# Shaping a minibinder against a bacterial DUF1697 protein

The starting design is a 94-residue minibinder that rests mainly through its first and fourth helices against a bacterial DUF1697 domain-containing protein. All structures and binding effects here are computed predictions, not measurements.

Target sequence: MKYIALLRGINVGGKNRVPMNQLKQCLEKAGFQNVVTYINSGNVIFDYQAQDPPVLIEKCKEILEEEFKFPIDLALIDGESMREAIEHAPDWWGEDPNAKHNALFVIHPATAIDIVAEVGSTKPEYEQVFAYGPVIFWSAQLKTFSRTRWTKIVGTKAYKSVTIRNANTTRKVLEIALSH

Starting binder: MTAKERIKLLKKVFEAEAEQEITSIKYDAELIKGENPEDTTLKFSAVKGGKTYVQTITKEKLLKSKFNVTAKDLQDEEIFIDLAFFAIEKKVNQ

On binder helix 1, V13 and F14 lie against target F145, while Q20 and E21 hydrogen-bond to the target strand spanning I164 to N166. On helix 4, L83 and F86 cover target L142, and D82 hydrogen-bonds to target F145 and S146. Acidic binder residues pair with target K100, K143 and R147. Each step makes replacements in the binder, starting from the best design so far.

## Helix 1 and the charged pairs

Are R6V and Q20N together a gain, a loss or a wash? A large predicted loss. Binder R6 had hydrogen-bonded to target S146, and binder Q20 to target Y159 and the backbone of I164. The variant cannot be placed reliably on the target, so there are no new contacts to explain the result, and neither replacement can be singled out. The starting design stays.

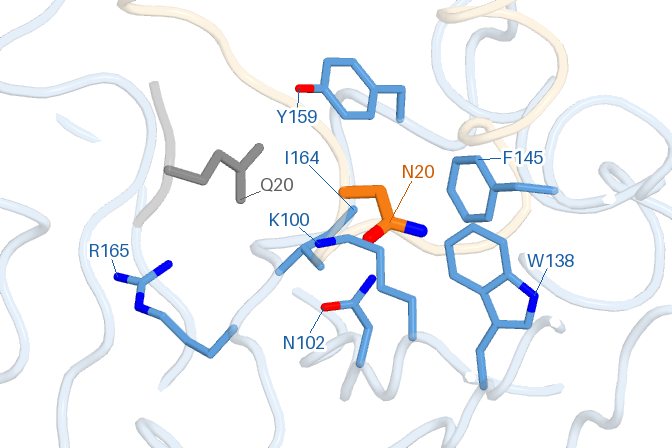
Q20N near target Y159 and I164, with the variant laid onto the earlier pose, the old side chain gray, the new one orange and target residues blue. Throughout, dashed lines are the polar contacts of just the one model drawn; the discussion ignores those that don't recur across predictions.

After I22Q and D73E, does predicted binding go down? No, it rises sharply, and both replacements are kept. On binder helix 3, E73 retains the salt bridge to target K143 and now also lies against it, plausibly because glutamate reaches farther. The backbone of binder N68 gains a hydrogen bond to that lysine. Loop position 22 merely trades a glancing contact with target N40 for one with N11. The contacts point toward E73, but this step cannot divide the credit.

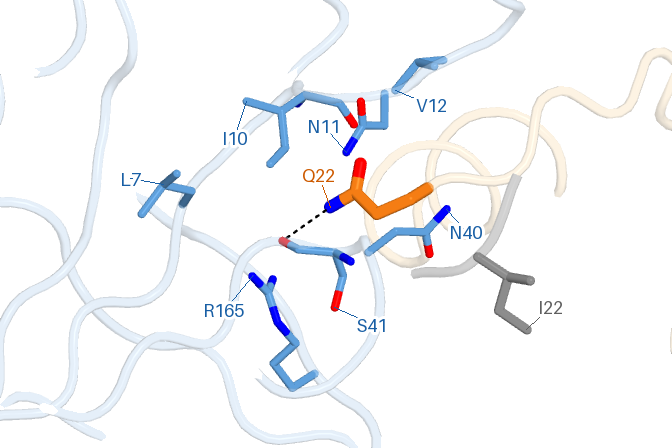
I22Q near target N11, N40 and S41, with the old binder laid onto the new pose.

Would F14V hurt how the binder sticks? Yes, it is predicted to hurt. The ring of F14 on helix 1 rests against target F145, whereas valine finds no lasting contact, probably because it is too short. Farther along, binder Q20 stops leaning on target I164, and binder E21 loses its bond to the backbone of target N166. F14 stays.

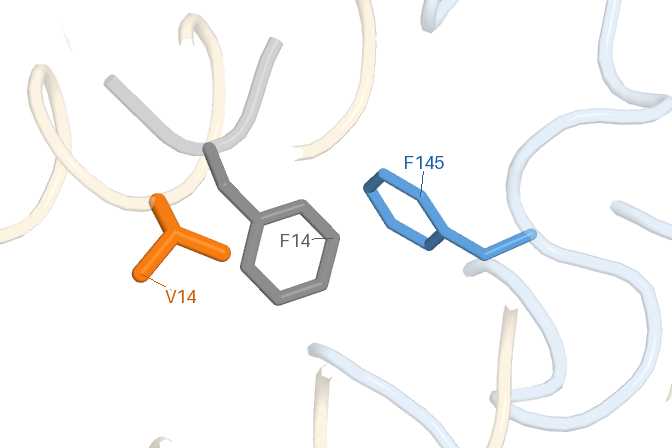
F14V beside target F145.

Do L10S and E17D make a gain, a loss or a wash? A large computed loss, so both are dropped. On helix 1, L10 had covered target F145 and S146, but serine only grazes S146. Binder D17 keeps the salt bridge to target K100, while binder D82 loses close contact with target K143. Lost hydrophobic cover is a likely cause, although the shorter acid may contribute.

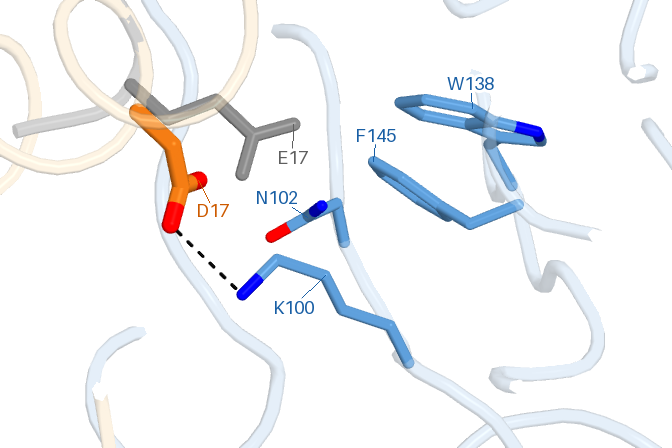
E17D among target K100, N102, W138 and F145.

## Around target L142 to R147

With F67W and D82A, is binding expected to fall? Yes, it falls, and neither is kept. Tryptophan at loop position 67 rests on target L142 as phenylalanine did. Alanine on helix 4, however, cannot make the hydrogen bonds that D82 formed with the target's F145 backbone and S146. Binder Q20 and E21 also lose bonds to the target strand's backbone. The missing polar group at 82 seems the likelier cause, though it is not tested alone.

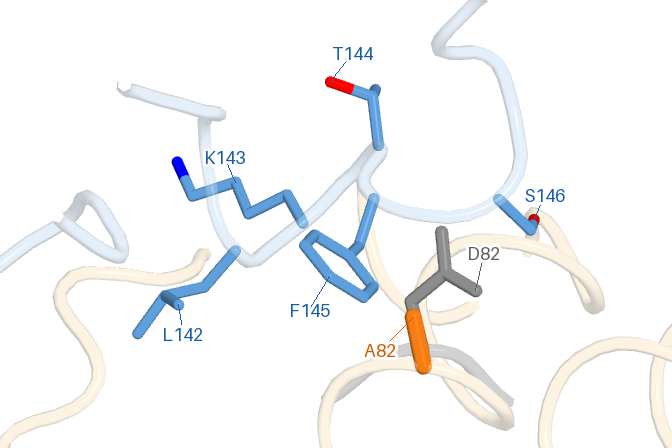
D82A beside target L142 through S146.

Would D76Q weaken the binder's hold? No, it likely has no real effect. This binder loop residue exchanges a salt bridge with target R147 for a hydrogen bond to it, suggesting that a neutral polar partner is enough here. With no gain, the design keeps D76.

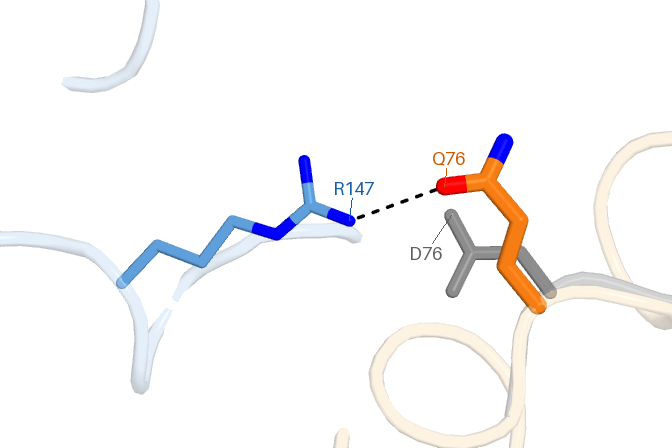
D76Q beside target R147.

Is E73K a gain, a loss or a wash? A large loss in modelled binding. The glutamate on helix 3 had lain against target K143 and paired with its charge. Lysine puts a second positive charge there, and the backbone bond from binder N68 to K143 disappears. Turning attraction into repulsion is the natural explanation, and E73 remains.

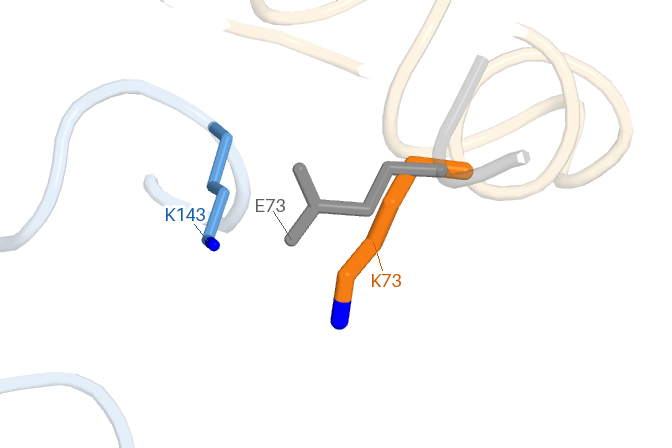
E73K beside target K143.

## The target's strand edge and the S146 patch

After Q20N alone, does predicted binding go down? No, it goes up, and this becomes the best design so far. Near the end of helix 1, Q20 had hydrogen-bonded to target T163 and the backbone of I164. Asparagine gives up those bonds but still touches I164, and its own backbone now bonds to target S41. The shorter side chain may let the helix end settle more comfortably. It was part of a losing pair in the first step, so a paired result need not describe each member.

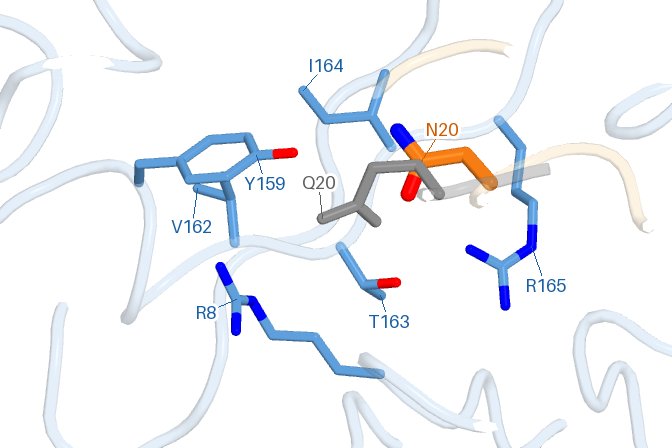
Q20N near target Y159, T163 and I164.

Would D82N hurt the interaction? No, little change is predicted. Asparagine on helix 4 still hydrogen-bonds to target S146, and swaps a bond to the backbone of target F145 for one to that of K143. Elsewhere, contacts are traded: binder A16 takes over from V13 against target V154, for example. Hydrogen bonding seems to matter more than charge at 82. This variant is not carried forward.

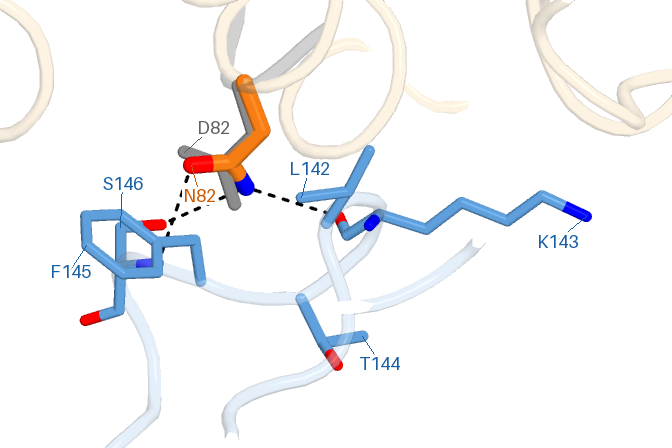
D82N beside target K143, F145 and S146.

Are L9K and Q22N a gain, a loss or a wash? A predicted loss, and both are discarded. Position 9 on helix 1 only brushes the target before and after. In the loop, Q22 had rested on target I39 and N40, whereas N22 bonds to the backbones of target L7, G9, I10 and S41. Meanwhile binder R6, L10 and K12 lose close contact with target S146, F145 and V154, respectively. The new bonds may come at the expense of how helix 1 sits, but either replacement could be responsible.

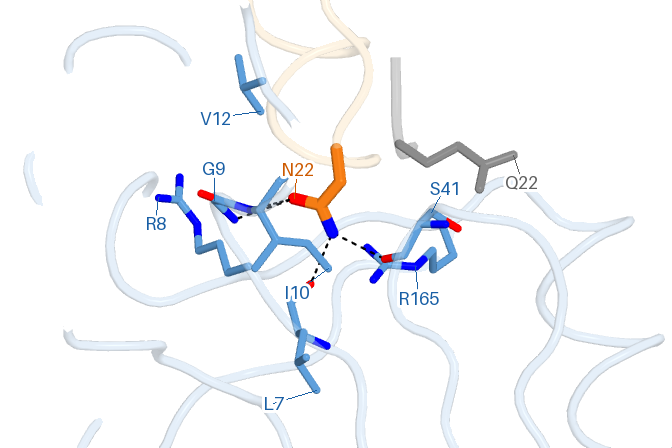
Q22N near target L7, G9, I10 and S41, with the old binder laid onto the new pose.

After Q22F and V69E, does computed binding drop? Yes, steeply, so neither stays. Both loop positions lose their partners: target I39 and N40 for position 22, and target K143 for position 69. Binder N68, E73 and I79 each lose a contact with K143 as well. Disturbing the group around that lysine may explain much of the loss, though F22 could share the blame. An acid placed near a lysine does not necessarily form a salt bridge.

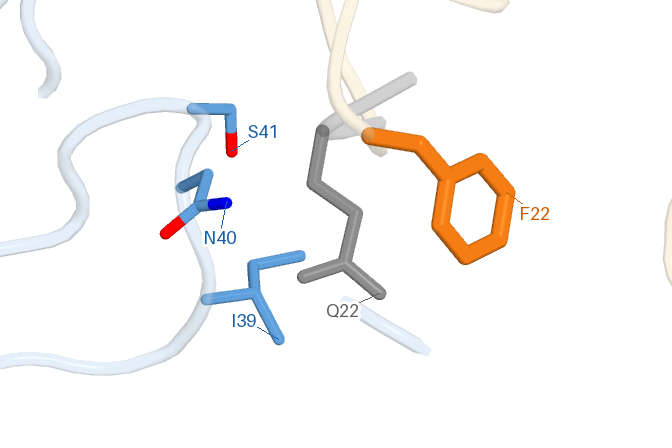
Q22F beside target I39, N40 and S41.

Would R6V with D82N hurt how the binder sticks? No, the pair should help, and both are carried forward. On helix 1, valine gives up arginine's hydrogen bond to target S146 and only skims it. Binder N82 bonds to the backbones of target K143, F145 and S146 and to the S146 side chain, while binder L9 settles against S146.

Since D82N alone was neutral on the same design, R6V makes the difference in this setting. The contacts do not clearly show why. R6V and Q20N, which fared badly together on the starting design, now coexist in the best design so far, so their effect appears to depend on the rest of the sequence.

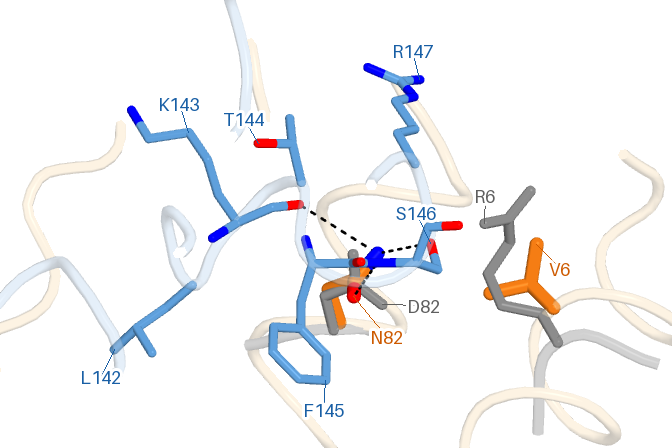
D82N and R6V around target L142 through R147.

## Helix 1 and the binder loops

Do L10Y and N20F bring a gain, a loss or a wash? A large predicted loss, and both are rejected. On helix 1, position 10 moves from target S146 to F145, while F20 loses asparagine's hydrogen bond to target Y159 and finds no stable partner. The whole binder shifts, and its A16 and Q22 part from target V154 and N40. One or both rings may be too bulky for the earlier fit.

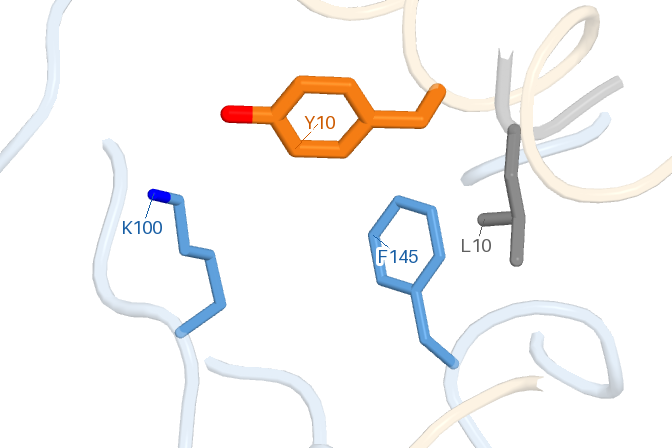
L10Y near target K100 and F145, with the old binder laid onto the new pose.

After Q22I, is binding expected to go down? Yes, it goes down, and the replacement is dropped. Glutamine in this binder loop touches target N11, N40 and S41, while isoleucine, the starting residue, reaches only I39. Binder A16 also leaves target V154. A branched hydrophobic side chain seems poorly suited to these largely polar target loops.

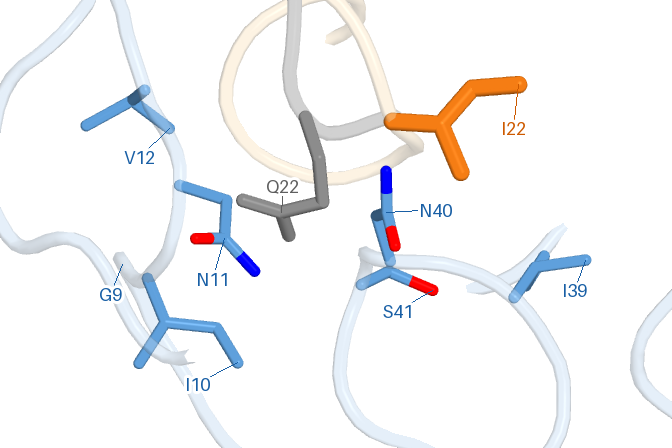
Q22I among target N11, I39, N40 and S41.

Would Q22G loosen the binder's hold? No, it is predicted to help, and it is kept. Glycine makes only faint contact with target N40 and S41, but its neighbours adjust. Binder N20 trades its bond to target Y159 for a backbone bond to target S41, and binder E21 gains bonds to both the backbone and side chain of target N166. A small, flexible residue at 22 may free the helix end to take up these interactions.

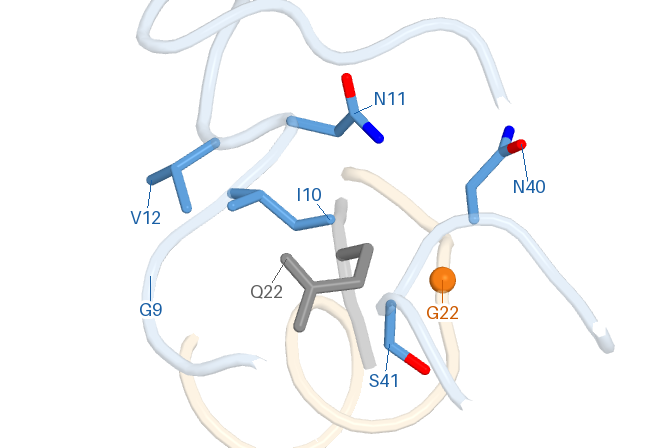
Q22G near target N11, N40 and S41.

Are E19I and V69K a gain, a loss or a wash? A predicted wash, so neither is adopted. Isoleucine on helix 1 rests against target V12 as glutamate did. Loop position 69 loses its faint contact with target K143, and binder N68 exchanges its backbone bond to K143 for contact with target N98. Both positions may tolerate these replacements, or their effects may cancel.

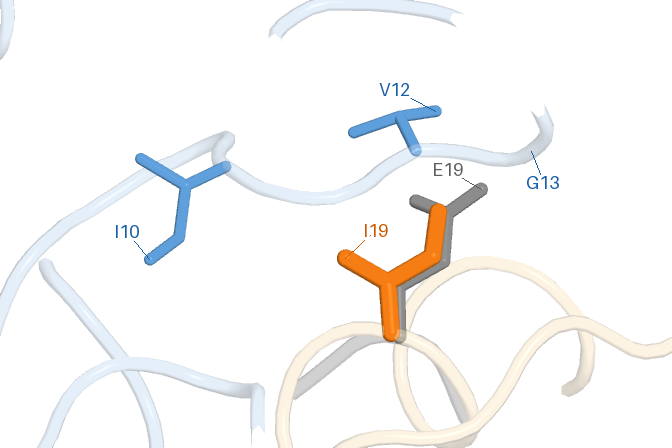
E19I beside target I10, V12 and G13.

## The whole interface

The best design overall carries R6V, Q20N, I22G, D73E and D82N. It is predicted to bind far better than the start, and its interface is modelled with confidence.

Final binder: MTAKEVIKLLKKVFEAEAENEGTSIKYDAELIKGENPEDTTLKFSAVKGGKTYVQTITKEKLLKSKFNVTAKELQDEEIFINLAFFAIEKKVNQ

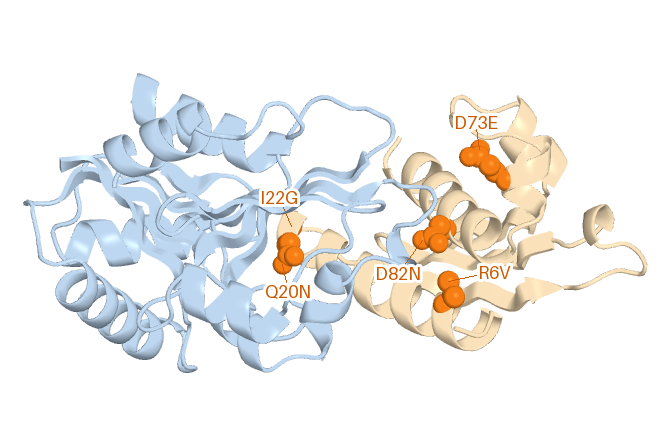
The final complex, with the target pale blue, the binder pale orange and side chains that differ from the start as orange spheres.

The predictions favor a hydrophobic centre, with binder L10, V13, F14 and F86 around target F145, and binder F67, L83 and F86 on target L142. Beside it, they favor glutamate at binder position 73 to meet target K143, and a hydrogen-bonding side chain at 82 for the start of the target helix, best as asparagine paired with valine at 6. Binder D76 and E78 meet target R147, although a neutral polar residue also serves at 76. At the end of helix 1, the preferred arrangement is asparagine at 20, E21 reaching target N166, and glycine at 22.

The predictions argue against a positive charge at binder position 73, shrinking F14, and a bulky hydrophobic residue at 22. Serine or tyrosine at 10, phenylalanine at 20, glutamate at 69 and alanine at 82 also call for caution, though each was tried only alongside another replacement.